The target was a DUF2188 domain-containing protein from Hyphomicrobiales.

Target sequence: MTDDPDLEFSPLGGLVTRDDRTVQVHIYRIVGSDHGWALEVVDVDDVSTAWDELFATEREAYEEFSRVLDENGIAVFLGDEELPH

Starting minibinder sequence: NPPPNLIHTLYRIRLRLRRVVRGGRRYKVFIFLIVIIRPDGSKQRVYVILEVPEEVSDEEVARRVVRAAAEYLYPEQFDVFYVIFLEIIRRAQ

Predicted complex (target, then binder):
């Protein structure tokens, strides 16, 4: 018996390389849900960047990723925060 | 570095797991850092530090952290974001 809903991943997601750096783009929703698509970007150290809302379509999610990438560079998605000792 | 050009608030999530021994008993210490990055470029750091006996599964810890985070960040859409945030936390491990 599974307690967690299944996720549906969009083929619009995938690996994106810019300036010799690569991130994983995940665009997904809860199977059977009409709540919208989540957008998540994961760096090489498994640090996730997520947005504060869901997107109406897969394309809108990807376009937001693309806009942020183009306007800020890929470094915006790379982890740089220290954890407490 | 200039502040990012953002329309949405972003959440950056990191996890570190440490093991400690206290009084002869084994514990796991989970340190979750959630960095809230707002459109104006401001950042807020939220640390969630949980110390649990070794017997508590990583899955149970993930559920506890995600519940607290989802209630704080997404109070009006908790049920949806609980599931999404749980996936994020599990992948960040």
């Amino acid at each position: 018996m599974t307690d967690d809903p299944d996720l549906e991943f969009s083929p619009l997601g995938g690996l994106v390389t810019r300036d010799d750096r690569t991130v994983q783009v995940h665009i997904y929703r809860i199977v059977g849900s009409d709540h919208g698509w989540a957008l998540e970007v994961v760096d090489v150290d498994d640090v996730s960047t997520a947005w504060d809302e869901l997107f109406a379509t897969e394309r809108e999610a990807y376009e937001e990723f693309s806009r942020v990438l183009d306007e800020n560079g890929i470094a915006v998605f790379l982890g740089d925060e220290e954890l407490p000792h | 570095n200039p502040p990012p050009n953002l329309i949405h608030t972003l959440y950056r999530i990191r996890l570190r797991l440490r093991r400690v021994v206290r009084g002869g008993r084994r514990y796991k210490v989970f340190i979750f850092l959630i960095v809230i990055i707002r459109p104006d470029g401001s950042k807020q750091r939220v640390y969630v530090i949980l110390e649990v006996p070794e017997e508590v599964s990583d899955e149970e810890v993930a559920r506890r952290v995600v519940r607290a985070a989802a209630e704080y960040l997404y109070p009006e859409q908790f049920d949806v974001f609980y599931v999404i945030f749980l996936e994020i936390i599990r992948r960040a491990q």

Every structure here was computed, and every verdict on binding came from a predicted interface, not a measurement.

The first variant made two substitutions in the starting binder, I31L and F81N. Ile31, in the second strand, lay against the target's Pro84, and Phe81, in the second helix, against its Glu53 and Leu54. The prediction flagged a large possible loss of affinity relative to the start, which remained the reference. No reliable bound arrangement emerged. Trading an aromatic ring for a small amide seemed the harsher change, but neither was tested alone.

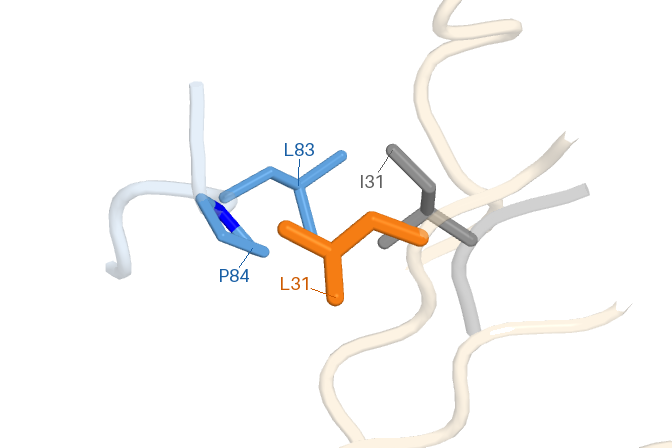
I31L overlaid on the reference pose near target Leu83 and Pro84, with the old side chain gray, the new one orange and target residues blue. Here and below, any dashes link polar atoms that lie close in one sampled model; a bond that most other predictions lack is treated as absent in the text.

Next came N5L with I13T. The binder's Asn5, in the N-terminal loop, hydrogen-bonded to target Glu71 and Asn72, while Ile13, in its first strand, paired backbone to backbone with target Ser48. The predicted interface was far worse than that of the reference, and the binder could not be placed with confidence. Leucine cannot make an amide's hydrogen bonds and threonine offers less nonpolar surface than isoleucine, so either could have been responsible.

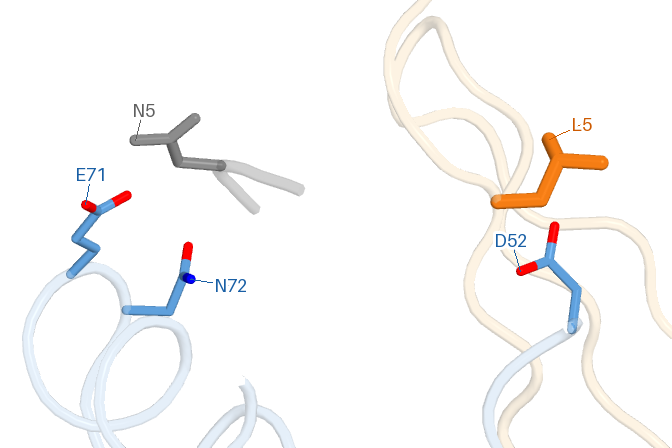
N5L overlaid on the reference pose, with target Asp52, Glu71 and Asn72.

N5P changed only that loop asparagine, the partner of target Glu71 and Asn72. With it introduced, predicted affinity fell sharply. Pro5 merely grazed target Arg67, the binder's Pro4 took over the packing against Glu71, and its distant Glu87 left target Tyr28. Proline has no hydrogen-bond donor and restricts the backbone, so the loop probably lost a polar anchor.

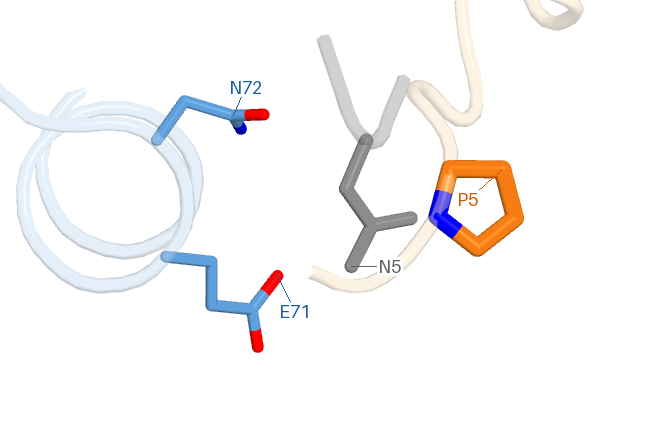
N5P beside target Glu71 and Asn72.

L10V and R45Y altered the first and third strands, where Leu10 rested on target Thr49 and Trp51 and Arg45 just brushed target Glu81. Placed in the reference, they shifted predicted binding strongly for the worse. Val10 kept both neighbors, while Tyr45 found no consistent partner. The shorter valine may have packed less fully, but the contacts did not explain so large a loss.

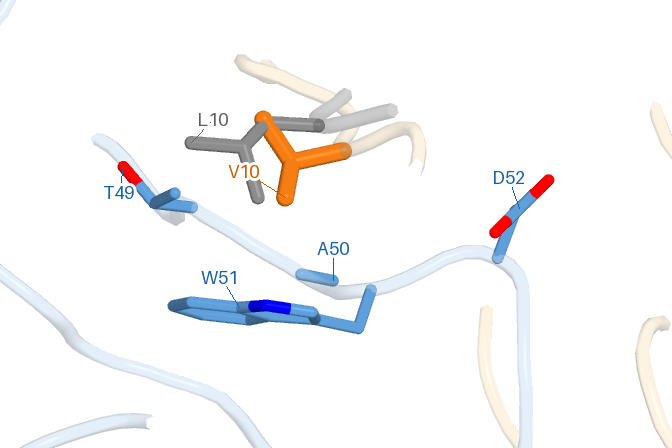
L10V with target Thr49, Ala50, Trp51 and Asp52.

The binder was then changed by R14Q, at a first-strand arginine that lay against target Val47 and Glu81 and hydrogen-bonded to the latter's backbone. What followed for predicted binding was essentially no net effect, and the reference stood. Gln14 kept only Val47, and the binder's Arg18 lost its hydrogen bond to target His85. Those polar contacts were apparently dispensable.

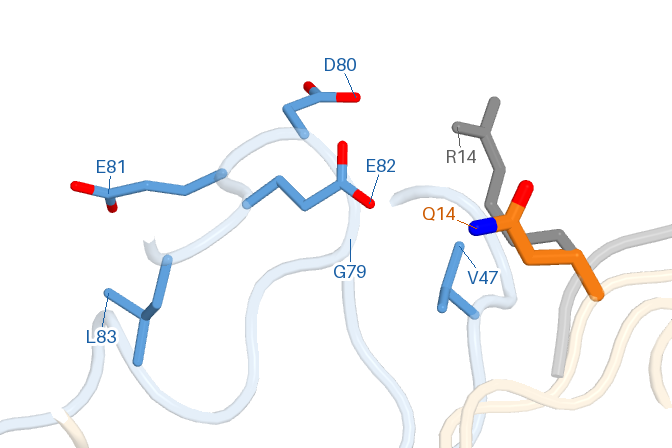
R14Q with target Val47 and the stretch from Gly79 to Leu83.

R12E and R18H replaced two other arginines of that strand. Arg12 touched target Val47, hydrogen-bonded to the backbone of Val76 and formed a salt bridge with Asp80, while Arg18 held the target's terminal His85. The pair was flagged for a steep predicted drop in affinity, and gave no dependable complex. A glutamate facing Asp80 would plausibly turn attraction into repulsion, although the binder's His18 may have contributed.

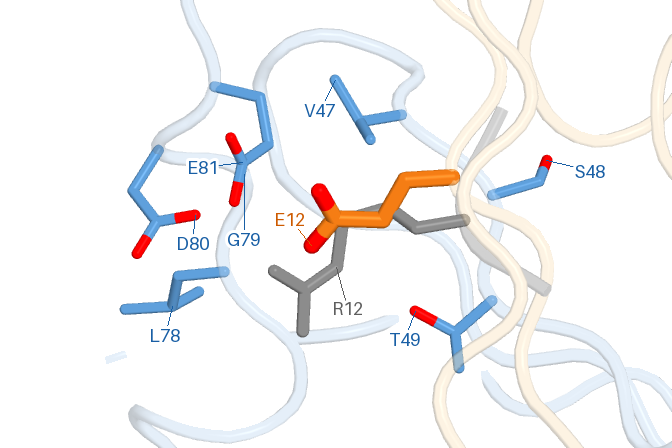
R12E overlaid on the reference pose, near target Val47, Thr49, Asp80 and Glu81.

Another variant combined R12H with I13H, altering the arginine that bridged to target Asp80 and the isoleucine that paired with target Ser48. Its computed interface ranked far below that of the reference, with the binder's position left uncertain. Histidine is shorter than arginine and mostly neutral, so it probably could not sustain the salt bridge, and at position 13 it may also have disturbed the strand's packing.

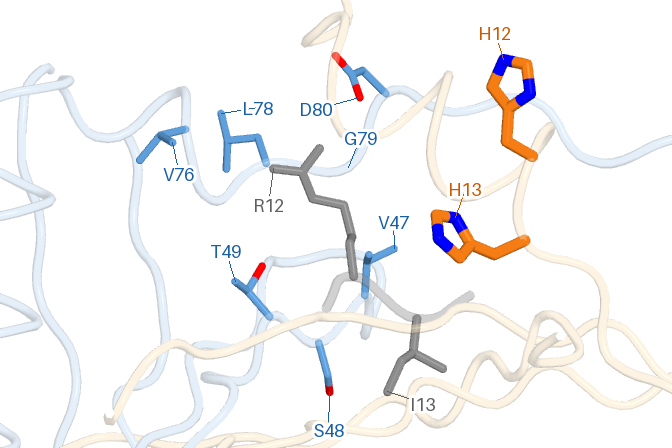
R12H and I13H overlaid on the reference pose, near target Val47, Ser48, Val76 and Asp80.

I88K and A92S lay late in the second helix, where Ile88 leaned on target Glu40 and Ala92 scarcely reached target Asp46. With both introduced, modelled affinity dropped steeply, and no convincing pose remained. Lysine near a glutamate looks attractive, but partly burying a charge can cost more than a salt bridge repays. The serine's share could not be separated.

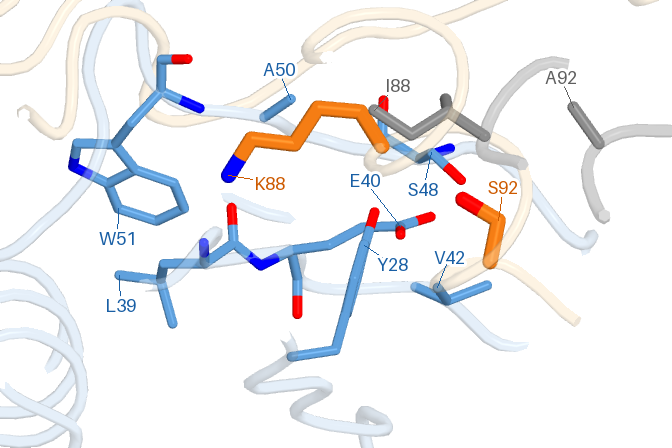
I88K and A92S overlaid on the reference pose, near target Tyr28, Glu40, Val42 and Ser48.

R90T, in the same helix, replaced an arginine that formed a salt bridge with target Asp4. On its own it moved predicted binding far in the unfavorable direction, leaving no trustworthy complex to inspect. Threonine has neither the reach nor the charge for that bridge and is a poorer helix former, so the grip on the target's acidic N-terminus probably weakened.

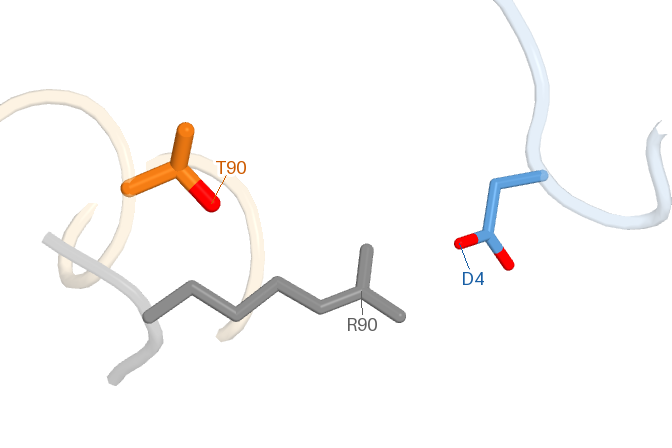
R90T overlaid on the reference pose beside target Asp4.

The binder next received P4T and I13L. Its loop residue Pro4 only skimmed target Asn72 and Val76, and Ile13 made the backbone pairing with target Ser48. The predicted consequence was severe impairment, without a well-defined pose. Leucine favors strands less than the β-branched isoleucine does, and removing proline may have loosened the loop, but the contacts alone gave no clear cause.

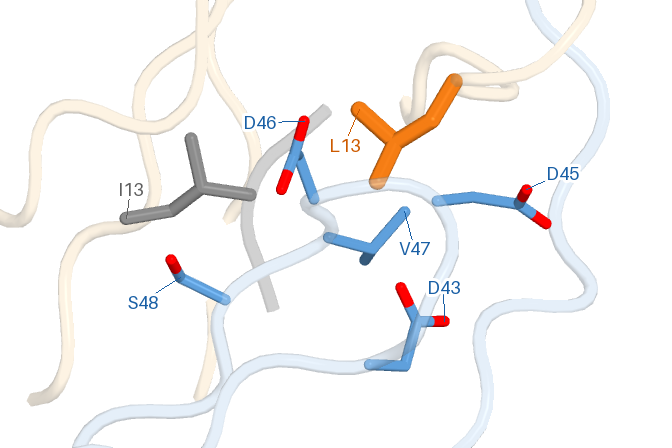
I13L overlaid on the reference pose, near target Asp46, Val47 and Ser48.

I88T was a single substitution of the helix residue resting on target Glu40. The calculation flagged a large possible affinity loss and could not settle on a binding mode. Threonine keeps the branching of isoleucine but is smaller and polar, which suggested that the site needed nonpolar bulk.

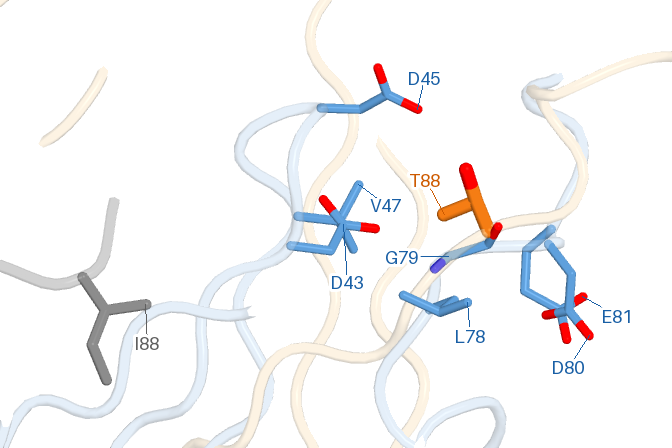
I88T overlaid on the reference pose, with target Asp43, Asp45, Val47 and Leu78 to Glu81.

I13N was paired with A92Y, changing the strand residue opposite target Ser48 and the helix residue at the fringe of target Asp46. The interface was predicted to be much poorer than that of the reference, and its geometry was unresolved. Asparagine is a weak strand former, and tyrosine may have crowded the helix end. Every replacement of Ile13 had fared badly, though always alongside a second substitution.

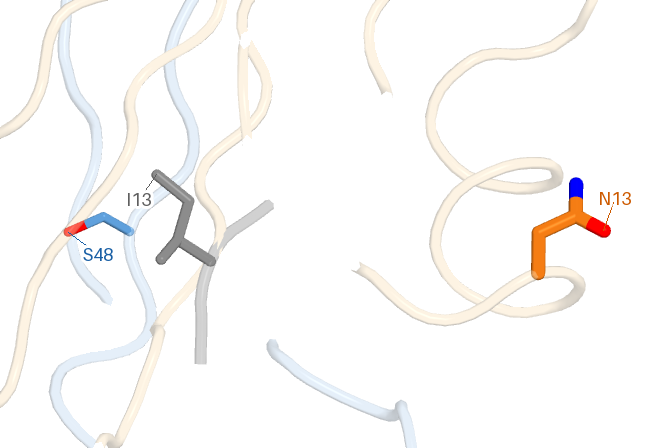
I13N overlaid on the reference pose beside target Ser48.

I88M again replaced the isoleucine lying against target Glu40. With methionine introduced, predicted affinity rose greatly, and this variant became the reference. Met88 packed against target Ser48. Elsewhere, the binder's Gln77 gained a hydrogen bond to target Asp52 and its Glu59 met target Pro5, while its Leu6, Tyr11 and Arg12 gave up some packing. A flexible, unbranched, nonpolar side chain probably seated the helix better, offering reach without the charge of lysine or the polarity of threonine.

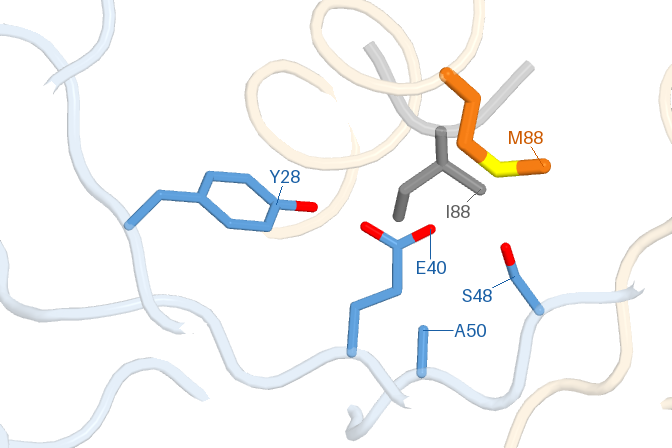
I88M among target Tyr28, Glu40, Ser48 and Ala50.

On that background came Y11F and R91K. Tyr11, in the first strand, paired with the backbone of target Ala50 and touched Asp52. Arg91, in the second helix, bridged to target Glu40 and Asp46, hydrogen-bonded to Ser48 and lay on His26 and Val42. Together the substitutions shifted predicted binding favorably, and both were carried into the new reference.

Phe11 kept the old contacts and added target Trp51, whereas Lys91 retained only the Asp46 bridge. The binder also moved on the target, restoring packing by its Leu6 and Arg12 and taking its Asp58 and Glu59 away from the like charge of target Asp4. That resettling may explain the gain, which could not be assigned to either substitution.

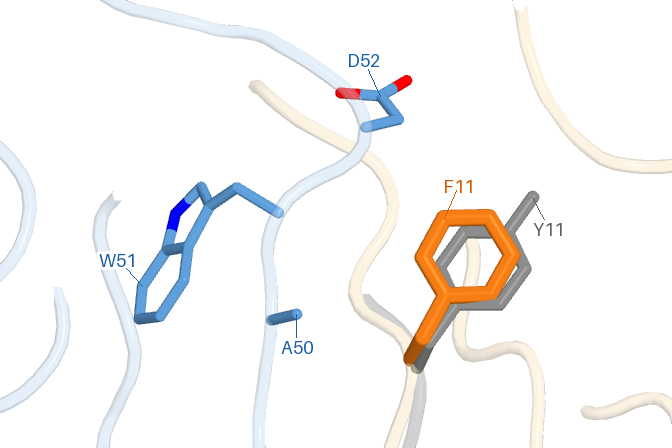
Y11F with target Ala50, Trp51 and Asp52.

The binder was then altered by R16A and R90M. Arg16, in the first strand, lay on target Leu83 and hydrogen-bonded to the backbone there and at Pro84, and Arg90 still bridged to target Asp4. A large impairment of predicted binding followed, and neither was kept. Ala16 touched Leu83 without the hydrogen bonds, and Met90 had no lasting contact. The binder's Arg12 also lost its bridge to target Asp80, and new bridges from binder Lys43 and Arg63 evidently did not compensate. As with R90T, losing the charge at position 90 was a plausible cause.

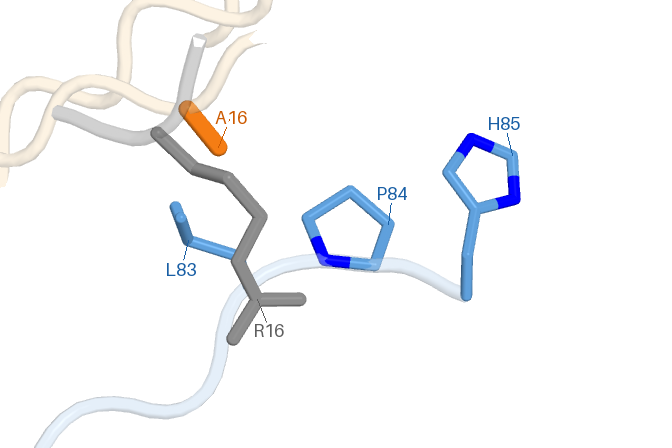
R16A beside target Leu83, Pro84 and His85.

F11Y and E76R returned a hydroxyl to the ring lying on target Trp51 and Asp52, and reversed the charge of a second-helix glutamate touching target His35. The prediction flagged little or no change in affinity, so the reference stayed. Tyr11 kept the contacts of phenylalanine and added packing on target Ala50, while Arg76 only glanced off target Leu54. Either ring therefore seemed acceptable at position 11, unless the two substitutions offset each other.

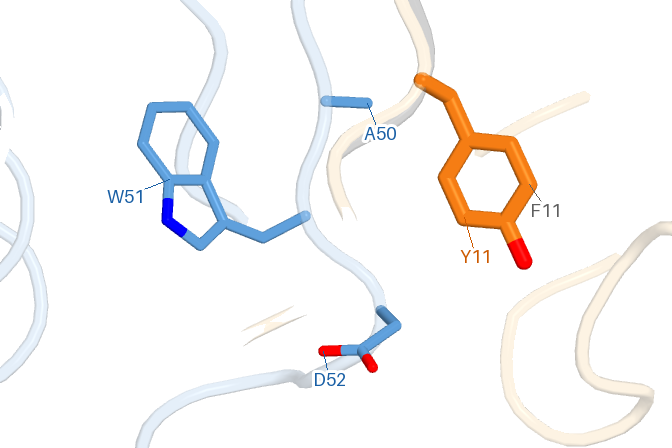
F11Y with target Ala50, Trp51 and Asp52.

The best design overall carried Y11F, I88M and R91K, and was predicted to bind far better than the start, with a confidently modelled interface.

Final sequence: NPPPNLIHTLFRIRLRLRRVVRGGRRYKVFIFLIVIIRPDGSKQRVYVILEVPEEVSDEEVARRVVRAAAEYLYPEQFDVFYVIFLEMIRKAQ

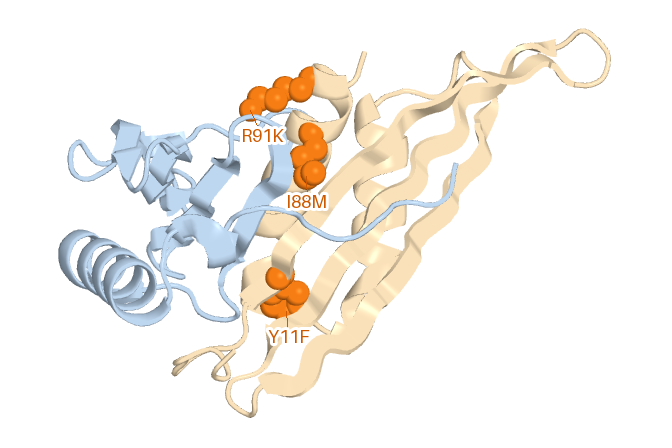
The whole final complex, with the target pale blue, the binder pale orange and the side chains that differ from the start as orange spheres.

Taken together, the predictions favored a binder whose residues 9 to 13 paired with the target backbone from Ser48 to Asp52, with an aromatic ring at 11 and, on the evidence of paired substitutions only, leucine at 10 and isoleucine at 13. They favored a hydrogen-bonding asparagine at 5 and long basic side chains facing this acidic target: Arg90 toward Asp4 most clearly, and probably Arg12 toward Asp80, Arg16 toward the C-terminal backbone and Lys91 toward Asp46. Position 14 tolerated glutamine.

At binder position 88, methionine was the best residue tried, perhaps through its effect on helix packing, since it kept no steady target contact in the final pose. The clearest things to avoid were proline at 5 and threonine at 88 or 90, followed less certainly by an acid at 12, a charge at 88 and a small polar residue in place of Phe81.